# Designing a nanobody against a DUF3617 family protein

The target is a DUF3617 family protein from Nitrospira sp.

Target sequence: MQIYPCYWVFTIVSTLAFFPVSNSLAEEAIQQGQWRTTEEVLEMVNPLLAPEMIEKRKSTPMTVEFCVRSNSLETLLGVGKDKHGLCEGPINIGMGKISIQRTCTTGLGKSIQKIDGTYTPTRVERIREDTTDTPKGKIHMKTKAVIERIGGECKP

Starting nanobody, numbered sequentially along the chain: QVQLQESGGGLVQAGGSLRLSCAVSGSSFSPLYEGWYRQAPGKQREFVASIILGNIPIYRDSVKGRFTISRDNAKNTVYLQMNSLKPEDTAVYYCNAGFLNPGAGFNWQYYWGQGTQVTVSS

A model of the two together, with the target as the first chain:
Amino acid sequence: MQIYPCYWVFTIVSTLAFFPVSNSLAEEAIQQGQWRTTEEVLEMVNPLLAPEMIEKRKSTPMTVEFCVRSNSLETLLGVGKDKHGLCEGPINIGMGKISIQRTCTTGLGKSIQKIDGTYTPTRVERIREDTTDTPKGKIHMKTKAVIERIGGECKP
Amino acid sequence: QVQLQESGGGLVQAGGSLRLSCAVSGSSFSPLYEGWYRQAPGKQREFVASIILGNIPIYRDSVKGRFTISRDNAKNTVYLQMNSLKPEDTAVYYCNAGFLNPGAGFNWQYYWGQGTQVTVSS
């Protein structure tokens, strides 16, 4: 005589405590569709570049549209898919807040990536800082972006 | 389109030497850096060496004094001279280059080669 059937019924009753609606909704931080990023440079220091190139980048806001085919905010932010294992550090996303700090190994040196911001299913506002110590000095870039859904259907 | 082509890998006995080459083609912009990473089976890819603007080298501590990175500007080629090789240096070696492309709003563009096997037998 097997006890598994009785223990299976008991397990089903127990799993009601593990079915918070938030579990399936927590994996859908953003909606798919057509999105737009508007990015501006707040700070830029790069001793490897001519000052004129730095000024041009600082004065030129970037706007780009793209298709989002994932509900993952980590994917949208370009984090959490470090396929080469070159970045380490916490990725904290939840409750409408973004707080990320990672250290990445790059050909220029060790880089500290910091991303802070807020989100809804259709809009992300974030500040990103990347700081790299190189033999020639510190490279630093701070950007502000608004990343927002502008339509439910992606352009072909 | 930027292409990175590695060569010079092979089998060598411990204490031996190899020179890896990475030819960079398909770009009208010079890279900000070129370099080498390696990946042993079951391990994460790790930094080995880089050369910034063709003349500023950076090395992983475990290869300092044994490995030398250099660039031939006329051939647009980066070299990794590997001396005093150890079995622990056995890995697939990948060339990597980073570009800051002015025509793309100074966005970073990163490229990887296909890799070349280095096997150091004891």

Every structure and outcome here is a computer prediction, not an experimental measurement.

## Mutant 1

In CDR2, Ser50 hydrogen-bonds to the backbone of target Gly107, Leu53 touches target Leu48, and Ile58 meets target Leu108 and Pro135. Can we change serine 50 to aspartate, leucine 53 to isoleucine and isoleucine 58 to methionine without losing predicted binding?

No, predicted binding drops sharply, and no reliable complex emerges. A charge pressed against the target's backbone may be costly, though any substitution could be responsible. The starting design remains the template.

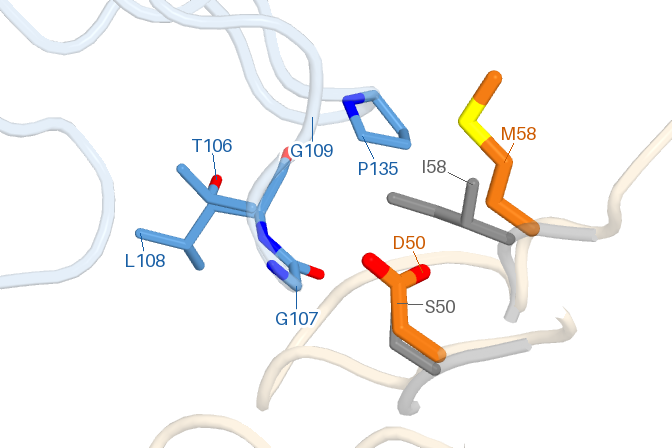
Serine 50 to aspartate and isoleucine 58 to methionine, overlaid on the template's pose near target Gly107, Leu108 and Pro135, with old side chains gray, new ones orange and the target blue. Only one of the repeated predictions is pictured each time, with dashes for its possible hydrogen bonds; the text counts only contacts that most of the models share.

## Mutant 2

Ile56 in CDR2 lies against target Pro135 and Lys136, and Phe106 in CDR3 against target Met53 and Arg57. How should isoleucine 56 to leucine with phenylalanine 106 to tyrosine rank?

Level with the template in predicted binding, so neither is kept. Leucine retains both contacts, while tyrosine retains only Arg57. Both positions seem to tolerate a similar side chain.

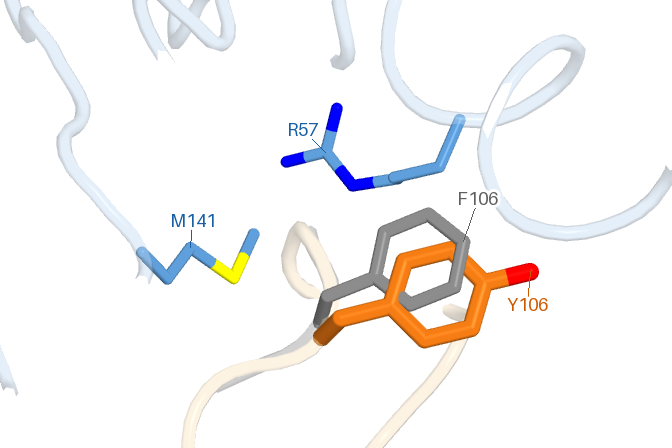
Phenylalanine 106 to tyrosine near target Arg57 and Met141, with the old binder overlaid on the new pose.

## Mutant 3

Tyr33 in CDR1 covers target Gly107 and Leu108, and the backbone of Gly105 in CDR3 hydrogen-bonds to target Arg57. Are tyrosine 33 to lysine and glycine 105 to aspartate likely to strengthen binding?

No, they are predicted to weaken it greatly, leaving the binder's placement uncertain. Lysine removes a flat packing surface, and aspartate may restrict a loop that needs glycine's flexibility.

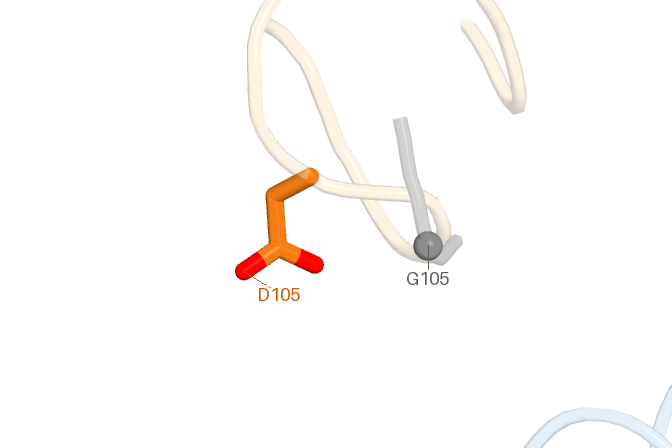
Glycine 105 to aspartate, overlaid on the template's pose, with no target residue near enough to draw.

## Mutant 4

Assume isoleucine 58 to threonine, leucine 100 to lysine and asparagine 107 to arginine. Ile58 meets target Leu108 and Pro135, while in CDR3, Leu100 touches target Leu49 and Asn107 grazes target Met62. Is binding predicted to drop?

Yes, steeply, with no dependable pose. Two hydrophobic contacts receive polar or charged replacements, a plausible cause, although the three effects cannot be separated.

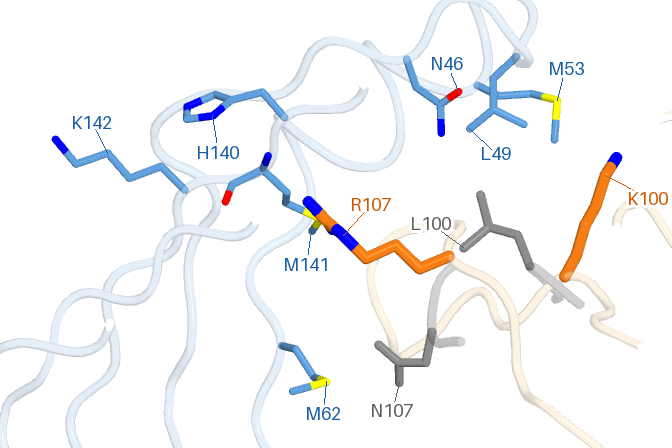
Asparagine 107 to arginine and leucine 100 to lysine, overlaid on the template's pose near target Leu49, Met62 and Met141.

## Mutant 5

Ser50 bonds to target Gly107, Ile52 touches target Leu48 and Leu108, Pro102 brushes target Met53, and Trp108 rests on target Leu108. Is predicted binding safe with serine 50 to tyrosine, isoleucine 52 to valine, proline 102 to valine and tryptophan 108 to leucine?

No, it falls heavily, and the complex cannot be modelled convincingly. Tyrosine may be too bulky for serine's place, while the smaller residues at 52 and 108 may loosen the packing.

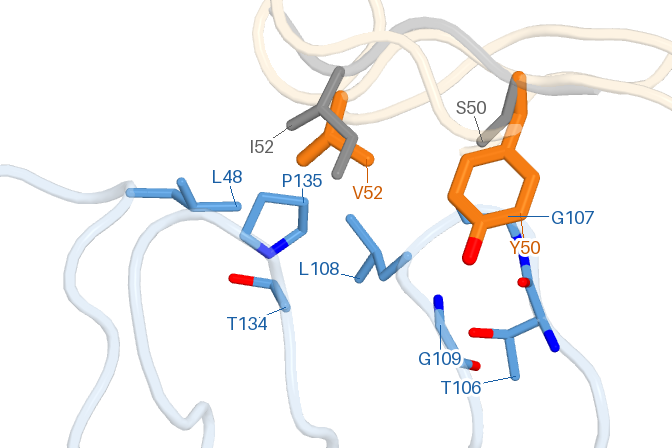
Serine 50 to tyrosine and isoleucine 52 to valine, overlaid on the template's pose near target Leu48, Gly107 and Leu108.

## Mutant 6

Within CDR3, Leu100 touches target Leu49, Pro102 brushes target Met53, and Trp108 rests on target Leu108. Where should leucine 100 to valine, proline 102 to glutamate and tryptophan 108 to isoleucine rank?

Above the template in predicted binding, and this mutant replaces it. Glu102 forms a salt bridge with target Lys56, Val100 keeps Leu49, and Ile108 only skims Leu108. Binder Ile52 also reaches target Pro135. The new charge pair probably helps, and the tryptophan appears dispensable.

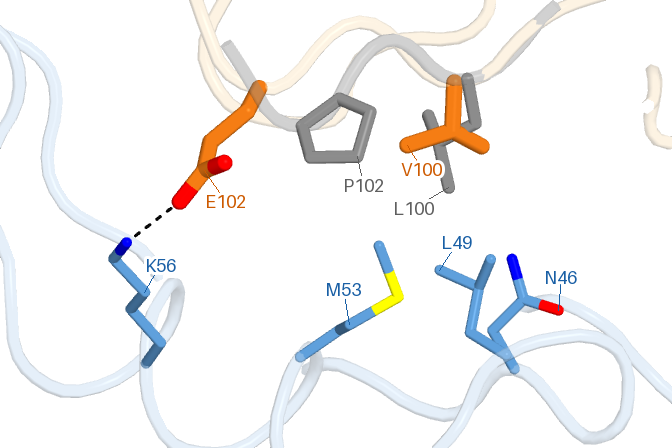
Proline 102 to glutamate and leucine 100 to valine near target Leu49, Met53 and Lys56.

## Mutant 7

Ile56 lies against target Pro135 and Lys136, while Asn107 now grazes target Glu39 and Met141. Are isoleucine 56 to glutamate and asparagine 107 to arginine likely to strengthen binding?

Yes, the prediction improves, giving a new template. Arg107 forms a salt bridge with target Glu39 and a hydrogen bond to target Thr143, despite the target's nearby Arg126 and Arg128. Glu56 keeps its contacts, and binder Ile52, Leu53 and Asn55 also engage Lys136. Arginine's reach to an opposite charge probably contributes, suggesting that mutant 4 suffered from its other substitutions.

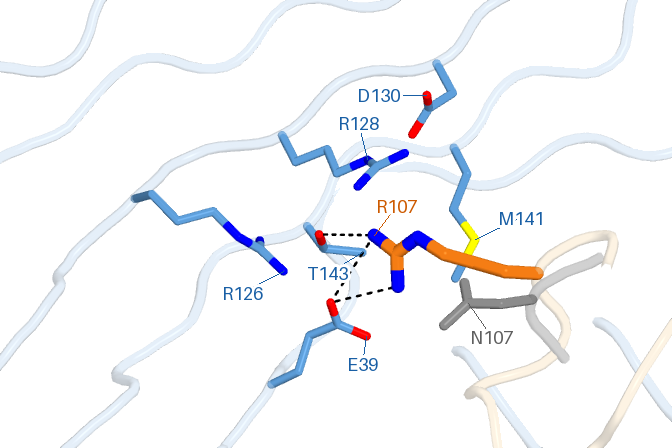
Asparagine 107 to arginine among target Glu39, Arg126, Arg128, Asp130 and Thr143.

## Mutant 8

Suppose we introduce leucine 53 to phenylalanine and valine 100 to phenylalanine. Leu53 touches target Leu48 and Lys136, and Val100 touches target Leu49. Is binding predicted to drop?

Yes, by a lot. Phe100 adds target Met53, but Phe53 hardly reaches Leu48, and binder positions 53, 55 and 56 all lose Lys136. The extra bulk may unseat CDR2.

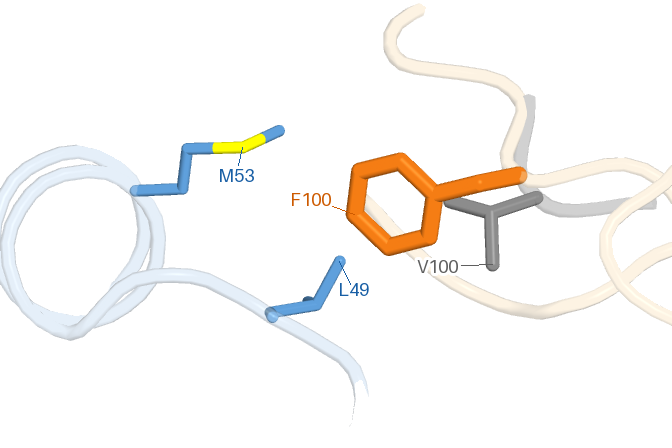
Valine 100 to phenylalanine beside target Leu49 and Met53.

## Mutant 9

Leu32 touches target Leu48, while Ser50, Asn55 and Arg107 bond to target Gly107, Lys136 and Glu39, respectively. Can predicted binding withstand leucine 32 to threonine, serine 50 to arginine, asparagine 55 to alanine and arginine 107 to isoleucine?

No, it falls far, and no trustworthy pose remains. Several polar bonds are given up together. Every replacement of Ser50 so far has accompanied a collapse, hinting at a tight space.

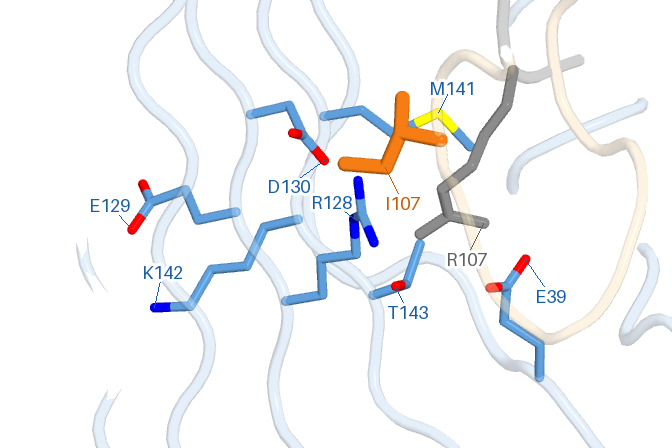
Arginine 107 to isoleucine near target Glu39, Asp130 and Thr143.

## Mutant 10

Ile52 spans target Leu48, Leu108, Pro135 and Lys136, and Phe106 touches target Met53 and Arg57. How should isoleucine 52 to leucine with phenylalanine 106 to tyrosine rank?

Below the template in predicted binding. Leu52 retains only Leu108, and binder Leu53 and Asn55 lose their contacts, although framework Tyr37 gains target Thr106. Tyr106 keeps both partners and was tolerated earlier, so isoleucine's branching at 52 probably matters.

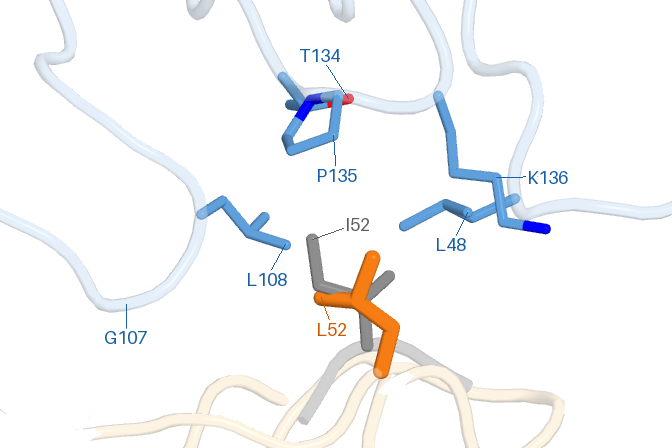
Isoleucine 52 to leucine among target Leu48, Leu108, Pro135 and Lys136.

## Mutant 11

Ile52 has those same partners, Asn96 in CDR3 skims target Gly107, and Arg107 pairs with target Glu39. Are isoleucine 52 to leucine, asparagine 96 to threonine and arginine 107 to aspartate likely to strengthen binding?

No, they are predicted to weaken it. Leu52 keeps only target Lys136, Thr96 still skims Gly107, and Asp107 faces the like charge of Glu39. The pose shifts, with binder Tyr33 and Tyr37 gaining backbone bonds and Ser50 losing its own. Repulsion and poorer packing may both contribute.

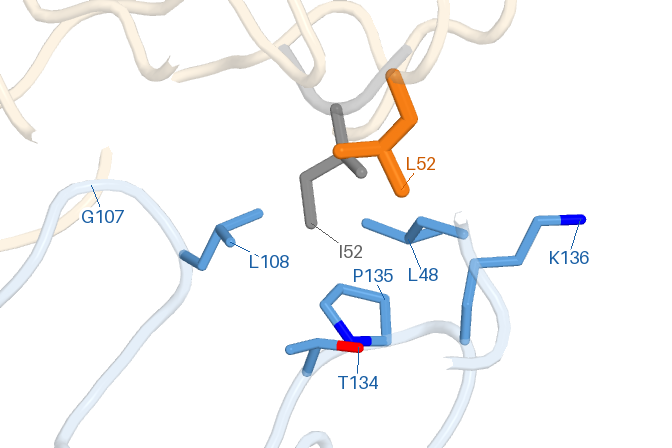
Isoleucine 52 to leucine near target Leu48, Gly107 and Lys136.

## Mutant 12

Assume tyrosine 33 to leucine and valine 100 to aspartate. Tyr33 covers target Gly107 and Leu108, and Val100 touches target Leu49. Is binding predicted to drop?

Yes, severely, with no credible arrangement of the chains. As in mutants 3 and 4, losing the ring at 33 or placing a charge beside Leu49 could explain it.

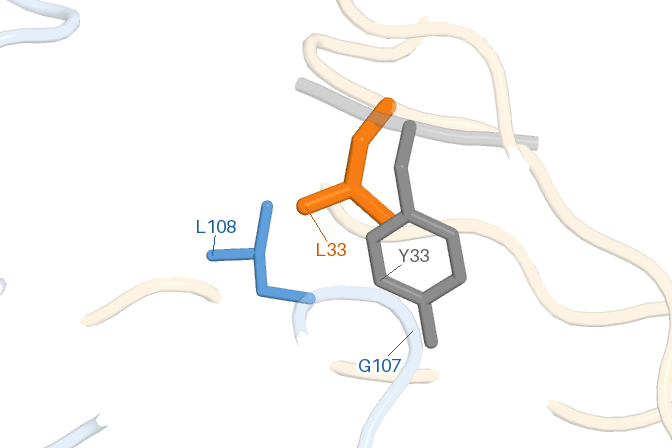
Tyrosine 33 to leucine beside target Gly107 and Leu108.

## Mutant 13

Glu56 lies against target Pro135 and Lys136, and Gly103 in CDR3 brushes target Met62. Can we make glutamate 56 to threonine and glycine 103 to serine without losing predicted binding?

Yes, it should improve, and both enter the template. Thr56 keeps its packing and hydrogen-bonds to Lys136, while Ser103 stays marginal. Binder Phe106 gains target Met44, and framework Arg45 loses a hydrogen bond to target His84. Threonine's short polar side chain may meet the lysine better.

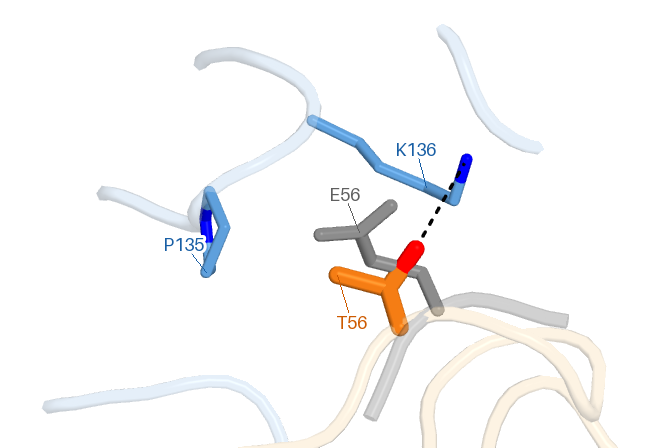
Glutamate 56 to threonine beside target Pro135 and Lys136.

## Mutant 14

Tyr33 covers target Gly107 and Leu108, Phe106 touches target Met44, Met53 and Arg57, and Tyr111 in CDR3 has no lasting contact. Where should tyrosine 33 to histidine, phenylalanine 106 to tryptophan and tyrosine 111 to histidine rank?

About level in predicted binding, so the template stays. His33 preserves both contacts, suggesting that a flat ring suffices. Trp106 loses Met44, and His111 remains unengaged. Binder Phe47 gains target Thr105, while Val100 loses target Leu49.

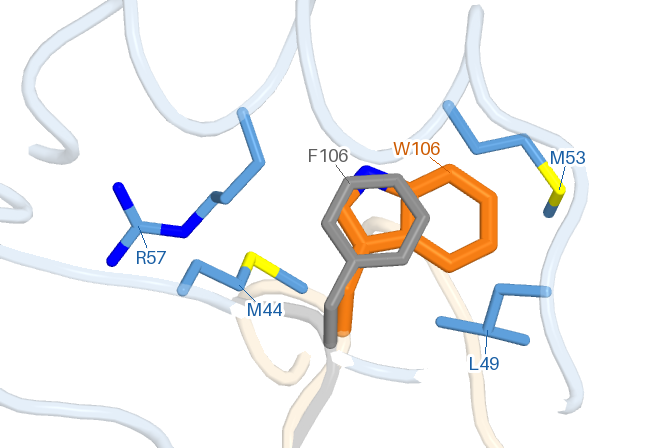
Phenylalanine 106 to tryptophan among target Met44, Met53 and Arg57.

## Mutant 15

Ser30 in CDR1 and Phe99 in CDR3 make no stable contact, Leu53 touches target Leu48 and Lys136, and Asn55 hydrogen-bonds to that lysine. Are serine 30 to isoleucine, leucine 53 to arginine, asparagine 55 to aspartate and phenylalanine 99 to leucine likely to strengthen binding?

Yes, the prediction rises, and all four join the template. Ile30 reaches target Leu49 and Met53, Arg53 touches Leu48 and bonds to its backbone, and Asp55 forms a salt bridge with Lys136. Leu99 remains unengaged. Among other shifts, binder Tyr33 bonds to the backbone of target Gly107, and Phe106 trades target Met44 for Leu49. Better hydrophobic coverage and charge pairing may share the credit.

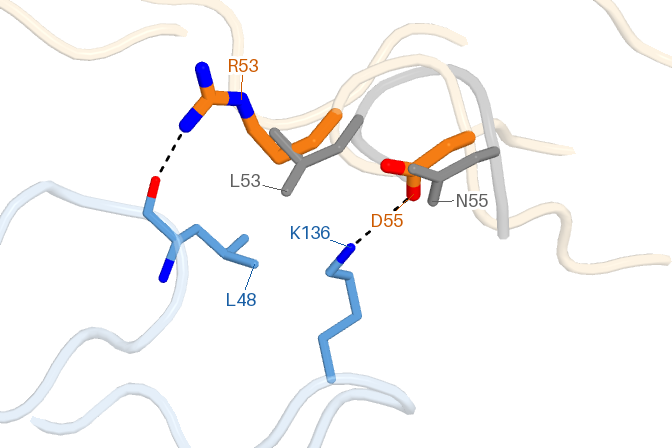
Leucine 53 to arginine and asparagine 55 to aspartate beside target Leu48 and Lys136.

## Mutant 16

Suppose we introduce leucine 32 to valine, tyrosine 33 to phenylalanine and phenylalanine 106 to tryptophan. Leu32 touches target Leu48, Tyr33 covers target Gly107 and Leu108 and bonds to the former, and Phe106 meets target Leu49, Met53 and Arg57. Is binding predicted to drop?

Yes, and the template stays. Val32 touches Leu108 instead, Phe33 packs without the hydrogen bond, and Trp106 loses Leu49. Binder Ile30 also loses Leu49, and Glu102 its salt bridge. Thinner coverage of target Leu48 and Leu49 may be responsible.

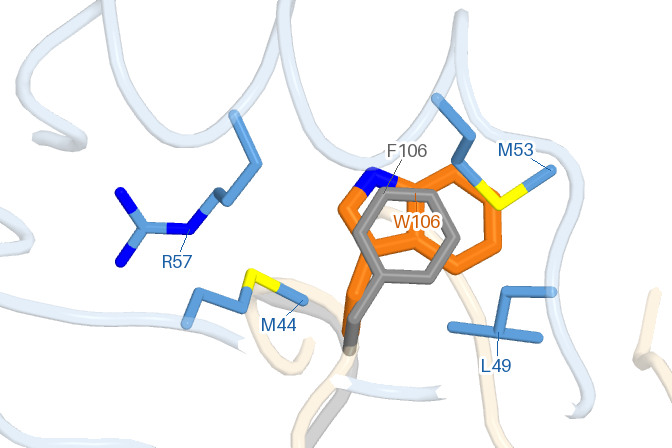
Phenylalanine 106 to tryptophan near target Leu49, Met53 and Arg57.

## What the predictions favor

The best design is mutant 15, which carries forward mutants 6, 7 and 13. It is predicted to bind far better than the start, with a confidently modelled interface.

Final sequence: QVQLQESGGGLVQAGGSLRLSCAVSGSSFIPLYEGWYRQAPGKQREFVASIIRGDTPIYRDSVKGRFTISRDNAKNTVYLQMNSLKPEDTAVYYCNAGLVNESAGFRIQYYWGQGTQVTVSS

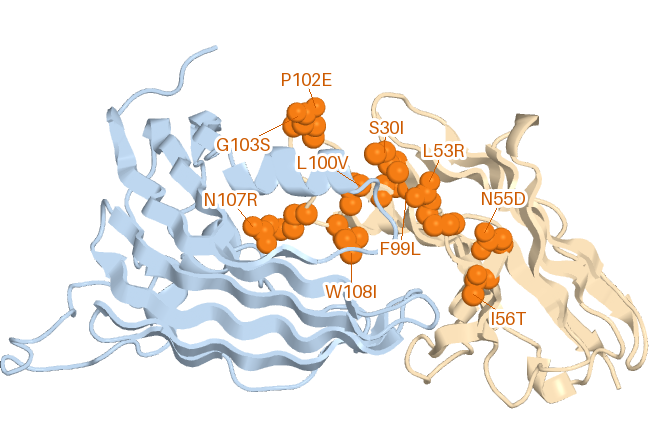
The final complex, with the target pale blue, the binder pale orange and side chains that differ from the start as orange spheres.

The predictions favor hydrophobic cover for target Leu48, Leu49, Met53, Leu108 and Pro135, supplied by binder Ile30, Leu32, Ile52, Ile58 and an aromatic residue at 106. Against target Gly107, they favor a small serine at 50 and a ring at 33, with tyrosine adding a backbone bond. Framework Tyr37, Arg45 and Trp112 cover the patch at target His84 and Leu86.

Around this core, they favor matched polar partners: binder Asp55 and Thr56 for target Lys136, Glu102 for target Lys56, and Arg107 for target Glu39 and Asp130. Binder Arg53 bonds to the backbone of target Leu48, and Gly105 offers its own backbone to target Arg57.

Because substitutions always came in groups, the warnings are inferences. The predictions disfavor bulk or charge at binder positions 50 and 100, losing the ring at 33, replacing Ile52 even with leucine, phenylalanine at 53, and an acid at 107 facing target Glu39.